Student: The target is the cyanophage baseplate Pam3 plug gp18 domain-containing protein from Desulfosporosinus. How can a nanobody grip a site that mixes greasy side chains with polar loops?

Tutor: It has to cover the hydrophobic groups while finding partners for any polar groups it buries. All structures and outcomes here come from computation, not from experiment.

Student: I number each chain sequentially, without an antibody scheme.

The target: MKIIPLTSAPYQSLTTTIPVDGKNLKLKLGISYNSAANYWTMSITDPSTSNLILDNIPLLTGGYPAADLLGQFKYLGLGSATIVNVGNSVMDSPDSTNLGTDFLLAWGDTIG

The starting nanobody, our first baseline: EVQLVESGGGLVQAGGSLRLSCVASGIILGLKPMAWYRQPPGNERDWVATIGLKKILYADSVKGRFTVSRDNAKNTLYLQMNSLEPEDTATYYCWDLRNRIWGQGTLVTVSS

Folding the sequences together gives this model.
Amino acid sequence: MKIIPLTSAPYQSLTTTIPVDGKNLKLKLGISYNSAANYWTMSITDPSTSNLILDNIPLLTGGYPAADLLGQFKYLGLGSATIVNVGNSVMDSPDSTNLGTDFLLAWGDTIG
Amino acid sequence: EVQLVESGGGLVQAGGSLRLSCVASGIILGLKPMAWYRQPPGNERDWVATIGLKKILYADSVKGRFTVSRDNAKNTLYLQMNSLEPEDTATYYCWDLRNRIWGQGTLVTVSS
């Protein structure tokens, strides 16, 4: 499992290597804040081809049961990702100010 | 002015134990998420553990061997490292997630 180093900048992009299911995936992540709807979204791009793999993944923790952000996309072999509340917020998702501090993006092996 | 000062590093044989400390000034550690990172020689910084206000997260490579804790009366973050392996050799840093401040680091060398 790896913590993806995000900030609360409303538009951010990073390329990172994530250990998933015994191999290393190199991915370009685009992170955007939707101020009209008040939530964060993520896109996943193959950095070698610039091909978009997934777009508009909402960065939510969800309620019970815990949400795997990539659960509907297991066939893509991207592993599992979740938003973890490590602060004291009563909200189940990051606001415009606390992504990367109170809410962390965790990514790792495929669950389930 | 916020400062984080790590200590407790040194040379230890494989299978040994070491306790790292991170003393903070200018902030109150008990009111915010804190993290440990490590930088192996010639490599990038890797996440080790995060101690949140309600949750503690560990990298898979250290889970079960390392324990993060804090002593609010001393404003100090700890990393207890047991069953050390040569792969744990690195400079260890504490990290303040909200202020984005690194400490100076403390070197841990694990000999076989």
């Amino acid at each position: 499992m790896k913590i993806i180093p995000l900030t609360s900048a409303p538009y951010q992009s990073l390329t990172t290597t994530i250990p998933v299911d015994g191999k290393n995936l190199k991915l370009k992540l685009g992170i955007s804040y939707n101020s009209a709807a008040n939530y964060w979204t993520m896109s996943i791009t193959d950095p070698s081809t610039s091909n978009l793999i997934l777009d508009n993944i909402p960065l939510l923790t969800g309620g019970y049961p815990a949400a795997d952000l990539l659960g509907q996309f297991k066939y893509l072999g991207l592993g599992s990702a979740t938003i973890v509340n490590v602060g004291n917020s009563v909200m189940d998702s990051p606001d415009s100010t606390n992504l990367g501090t109170d809410f962390l993006l965790a990514w790792g092996d495929t669950i389930g | 002015e916020v400062q984080l000062v790590e200590s407790g590093g040194g040379l230890v044989q494989a299978g040994g134990s070491l306790r790292l400390s991170c003393v903070a000034s200018g902030i109150i550690l008990g009111l915010k998420p804190m993290a440990w990172y490590r930088q192996p020689p010639g490599n990038e910084r890797d996440w080790v553990a995060t101690i949140g206000l309600k949750k503690i997260l560990y990298a898979d490579s250290v889970k079960g061997r390392f324990t993060v804790s804090r002593d609010n009366a001393k404003n100090t973050l700890y990393l207890q490292m047991n069953s050390l392996e040569p792969e744990d050799t690195a400079t260890y840093y504490c990290w303040d997630l909200r202020n984005r401040i690194w400490g100076q680091g403390t070197l841990v060398t694990v000999s076989s």

Should the binder mutations L31->K, L57->I and R98->T be avoided? L31 has no steady contact, L57 rests on target V84, and R98 lies against target T101 and forms a salt bridge with D102.

Tutor: As a set, yes: predicted binding drops. No reliable pose emerges. Losing the charge pair may matter, but three simultaneous mutations obscure the cause.

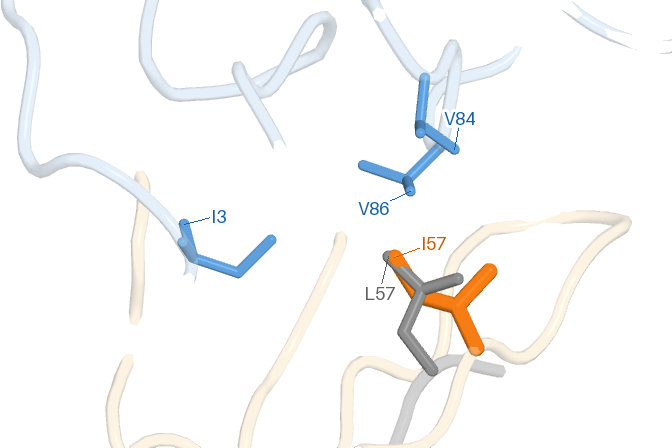
Binder L57->I near target I3, V84 and V86, with the old side chain gray, the new orange and target residues blue. Only one of the repeated predictions is pictured each time, with dashes for its possible hydrogen bonds; the description keeps to bonds found in a majority of the models.

Student: How should P33->R, G52->L and K55->I rank against the baseline? Binder P33, in CDR1, sits on target V86. In CDR2, G52 grazes V86, and K55 grazes V84 and N85.

Tutor: Far below it in predicted binding, with no dependable pose. Two small residues beside V86 become bulky, so crowding is plausible.

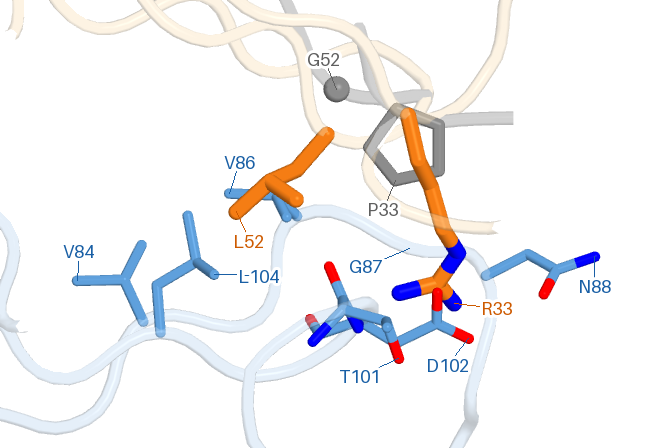
P33->R and G52->L, overlaid on the baseline pose near target V86 and T101.

Student: Quick question: do L97->G and R98->T improve binding? In CDR3, L97 covers target T101 and L104, beside R98's salt bridge.

Tutor: No, predicted binding is worse, and the placement is uncertain. The pair removes both a hydrophobic side chain and a charge, either of which could matter.

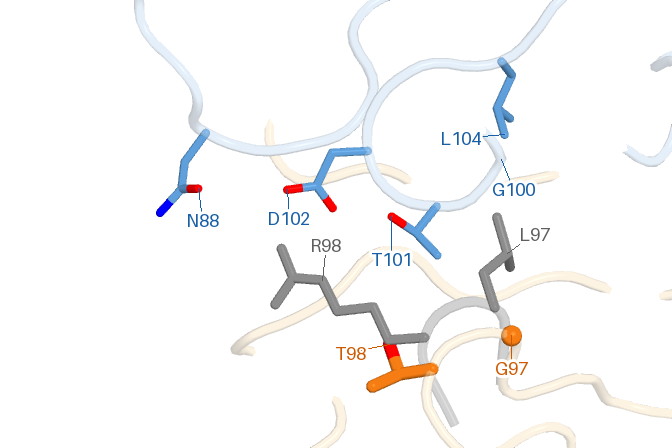
L97->G and R98->T, overlaid on the baseline pose near target T101, D102 and L104.

Student: Do L97->W and R98->Q, at those same contacts, improve binding, or are they a liability?

Tutor: A large predicted liability, without a trustworthy pose. Tryptophan may be too big, and glutamine cannot form a salt bridge.

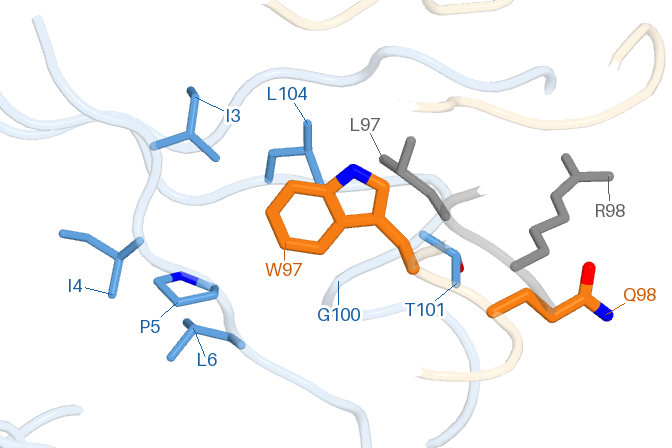
L97->W and R98->Q near target P5, T101 and L104.

Student: Do G52->N, L97->A and R98->G make the binder less effective? They alter the residues facing target V86, T101, D102 and L104.

Tutor: Yes, far less effective in the model, which settles on no pose. Trimming CDR3 probably costs contact, while asparagine may not fit where glycine does.

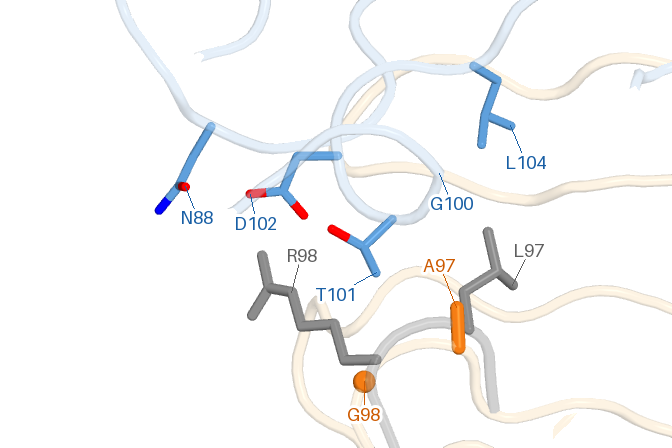
L97->A and R98->G, overlaid on the baseline pose near target T101, D102 and L104.

Student: Should P33->G, L97->F and R98->H be avoided? They replace the proline on target V86 and the CDR3 pair on T101.

Tutor: Together, yes: predicted binding falls sharply, and no pose is convincing. Glycine may loosen CDR1, and mostly neutral histidine is a poor stand-in for arginine.

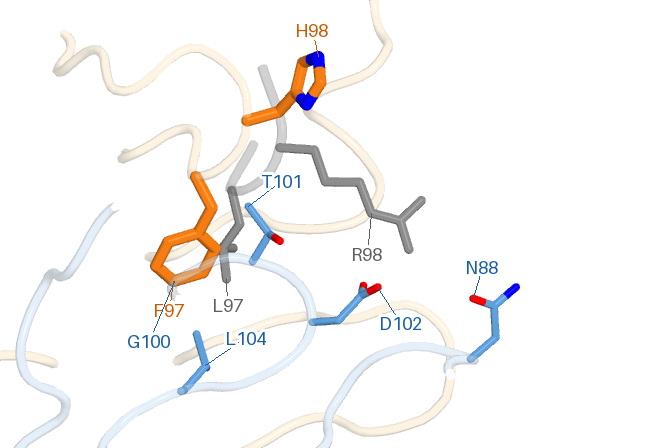
L97->F and R98->H near target T101, D102 and L104.

Student: Where do P33->K, G52->P and L97->M rank? The old residues touch target V86, V86 again but lightly, and T101 with L104.

Tutor: Far below the baseline in predicted binding, again without a clear pose. R98 is intact, so keeping it is not enough. Moving prolines around may distort the loops.

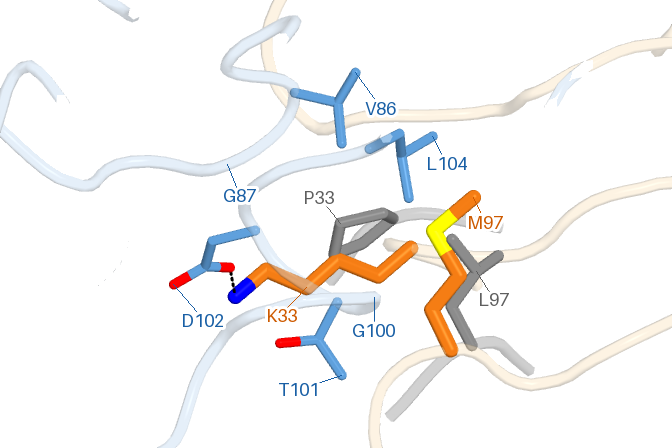
L97->M and P33->K near target V86, T101 and L104.

Student: Quickly, do L53->W, K54->R and R98->E help binding? Binder L53 makes a backbone hydrogen bond with target V86 and lies against G87 and N88. K54 brushes V86 and G87, and R98 pairs with D102.

Tutor: No, predicted binding is worse, and the pose is unresolved. Glutamate could repel D102, though the tryptophan might also fit badly.

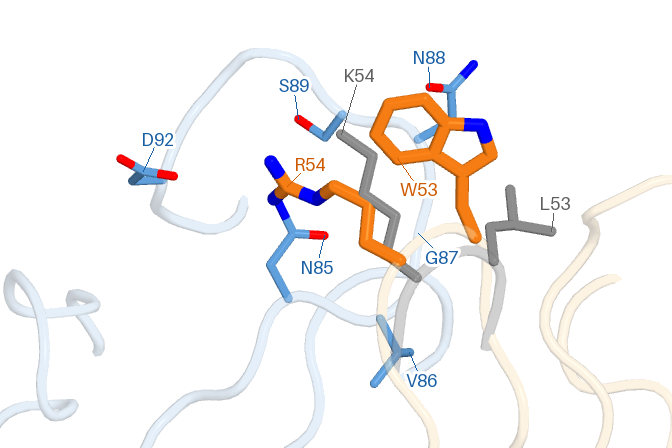
L53->W and K54->R near target V86, G87 and N88.

Student: Are L31->K and K32->R an improvement or a liability? Neither CDR1 residue touches the target steadily.

Tutor: A large predicted improvement, and this becomes the baseline. The new residues make no steady contact either, so contacts don't explain the gain. Replacing a possibly exposed leucine might favor a useful loop shape.

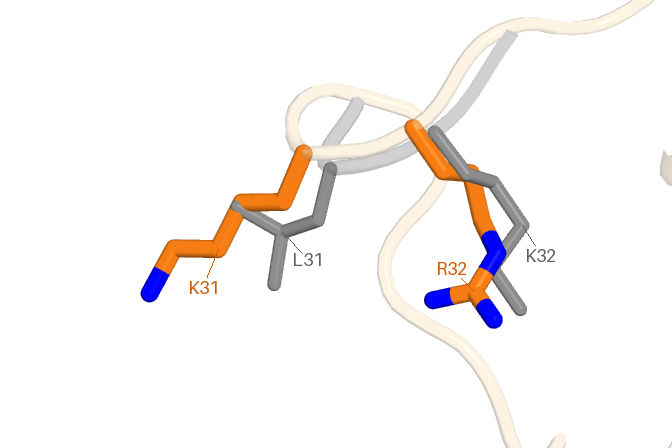
L31->K and K32->R, with no target residue close enough to draw.

Student: Does K54->T make the binder less effective? In this baseline, K54 has no lasting target contact.

Tutor: No, it is predicted to be about equally effective, so it isn't kept. T54 brushes target N85, V86 and G87, and binder K55 gains a hydrogen bond to N85's backbone. Apparently these add little.

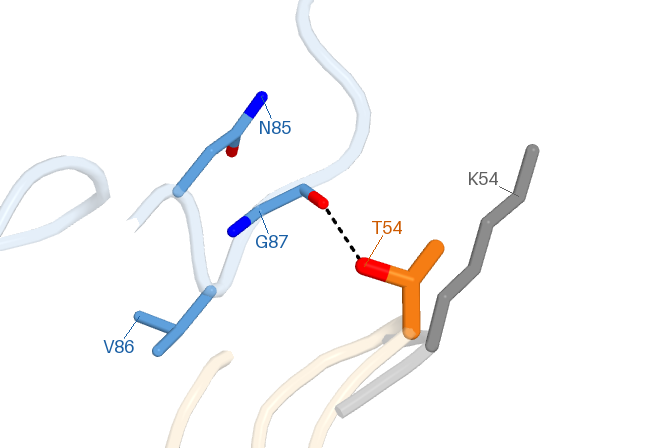
K54->T beside target N85, V86 and G87.

Student: Should R98->I and R100->S be avoided? Binder R98 still pairs with target D102, while R100 skims L6 and T7.

Tutor: In combination, yes: predicted binding drops steeply, leaving no credible pose. The lost salt bridge is the likelier cause, though unproven.

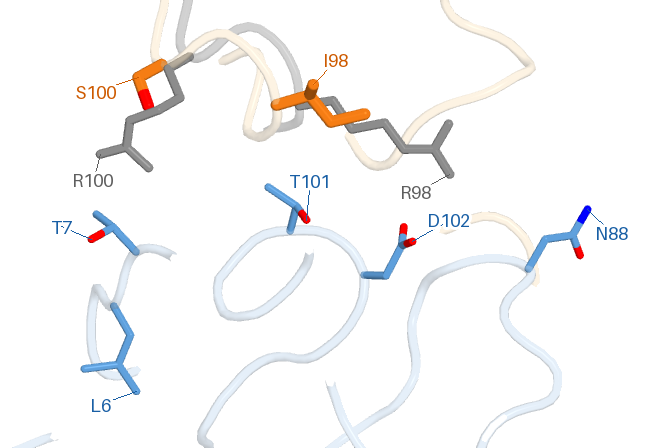
R98->I and R100->S near target L6, T7 and D102.

Student: How should K54->T, L57->I and L97->P rank? Binder K54 lacks steady contact, L57 rests on target M1 and V84, and L97 covers T101 and L104.

Tutor: Above the baseline in predicted binding, so all three carry forward. The pose shifts. T54 hydrogen-bonds to the backbone of target V86 and G87 and nestles against G87 and N88. I57 meets I3 and V86, and P97 meets G100 and T101.

Elsewhere in the binder, P33 moves from V86 to T101, D60 lets go of M1, and Y37 gains a hydrogen bond to I3's backbone and contact with P5. K54->T alone is neutral, so the combination probably enables the new fit, perhaps with proline stiffening CDR3.

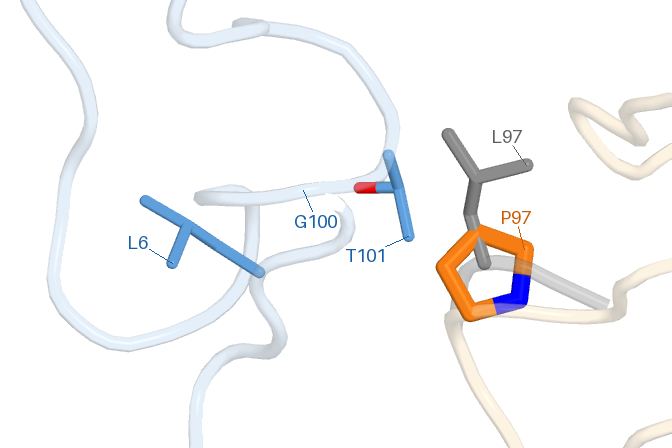
L97->P near target L6, G100 and T101, with the old binder overlaid on the new pose.

Student: Briefly, do T50->P, G52->S and R98->W strengthen binding? Binder T50 rests on target L104, G52 grazes V86, and R98 now only skims T101.

Tutor: No, predicted binding is far worse, with no reliable pose. The salt bridge is already gone, so its loss cannot explain this. Proline may disrupt the strand leading into CDR2.

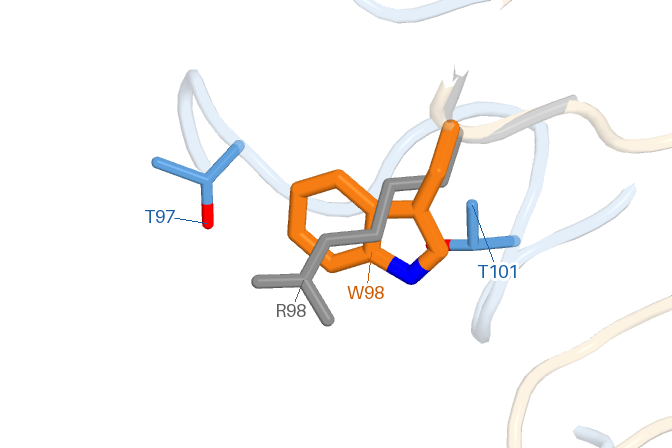
R98->W, overlaid on the baseline pose near target T97 and T101.

Student: Are P33->N, T54->P and I57->Q an asset or a liability? P33 sits on target T101, T54 bonds to the V86 and G87 backbone, and I57 covers I3 and V86.

Tutor: A large predicted liability, and the placement is uncertain. Proline has neither a backbone NH nor a hydroxyl to donate, and glutamine probably suits the greasy patch poorly.

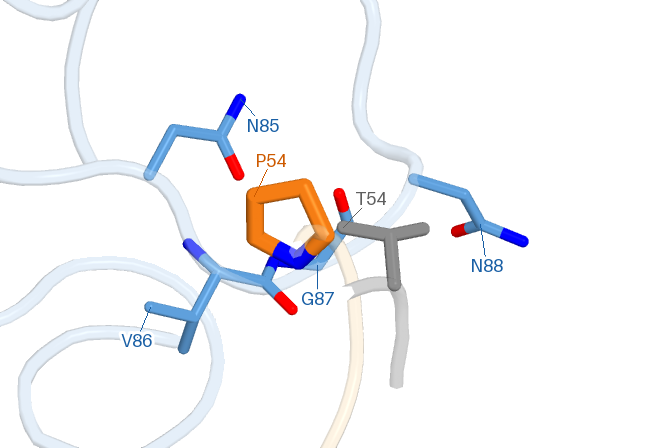
T54->P, overlaid on the baseline pose near target V86, G87 and N88.

Student: Do P33->G, G52->R and I57->V make the binder less effective? The old residues meet target T101, the edge of V86, and I3 with V86, respectively.

Tutor: Yes, far less effective by prediction, with no settled pose. Arginine may crowd V86, while the other mutations shrink contacting side chains.

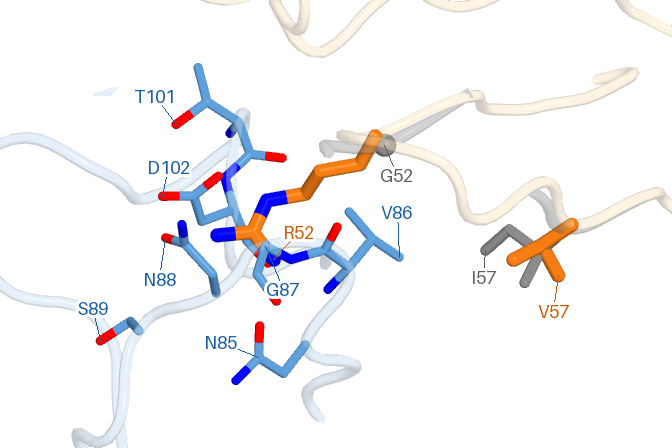
I57->V and G52->R, overlaid on the baseline pose near target V86, N88 and T101.

Student: Should R100->G be avoided? This CDR3 arginine now lies against target T7 and A9.

Tutor: No, it boosts predicted binding and is kept. G100 only grazes T7. Since contact shrinks, the gain may come from relieving crowding or letting the loop turn more easily.

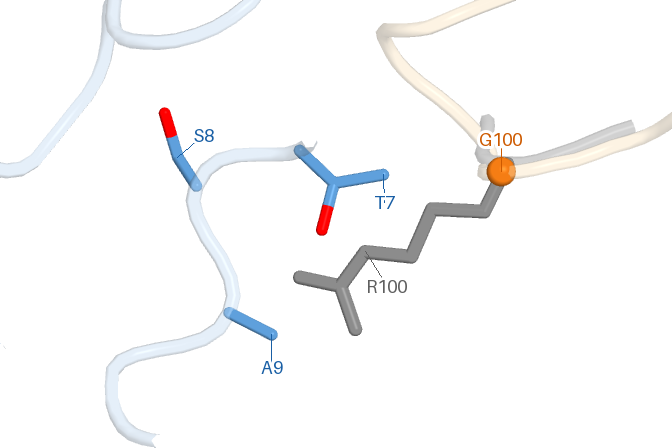
R100->G beside target T7, S8 and A9.

Student: Which design is best overall?

Tutor: That one, combining L31->K, K32->R, K54->T, L57->I, L97->P and R100->G. It has a confidently modelled interface and far better predicted binding than the start.

Its sequence: EVQLVESGGGLVQAGGSLRLSCVASGIILGKRPMAWYRQPPGNERDWVATIGLTKIIYADSVKGRFTVSRDNAKNTLYLQMNSLEPEDTATYYCWDPRNGIWGQGTLVTVSS

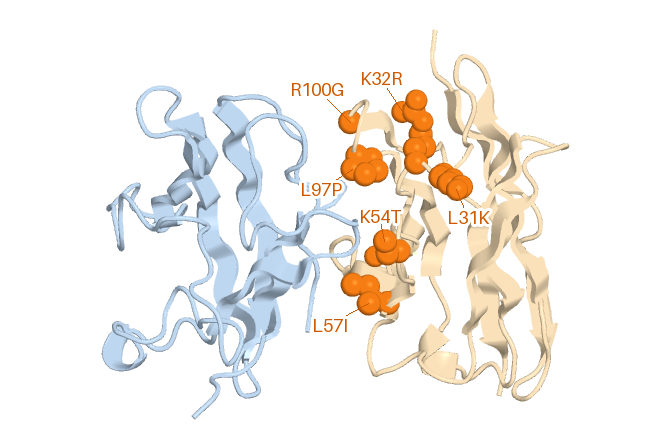
The final complex, with the target pale blue, the binder pale orange and mutated side chains as orange spheres.

Student: So what does this target want?

Tutor: The predictions favor a CDR2 that hydrogen-bonds to the backbone of target N85 through G87, using binder L53, a small polar T54 and K55, while hydrophobic I57 covers V86. Compact prolines at binder 33 and 97 meet target T101, and T50 rests on L104.

Binder aromatics Y37, W47, W95 and W102 cover the target's N-terminal stretch, and framework E44 hydrogen-bonds to T17, though no step tests these. The models also prefer glycine at binder 100 and the basic pair K31 and R32, which seems to act indirectly.

They disfavor every variant replacing binder P33, G52 or R98, so leave those alone, remembering that each changes only alongside other mutations. Bulk near target V86 and proline at binder 50, 52 or 54 look risky, with the same caveat.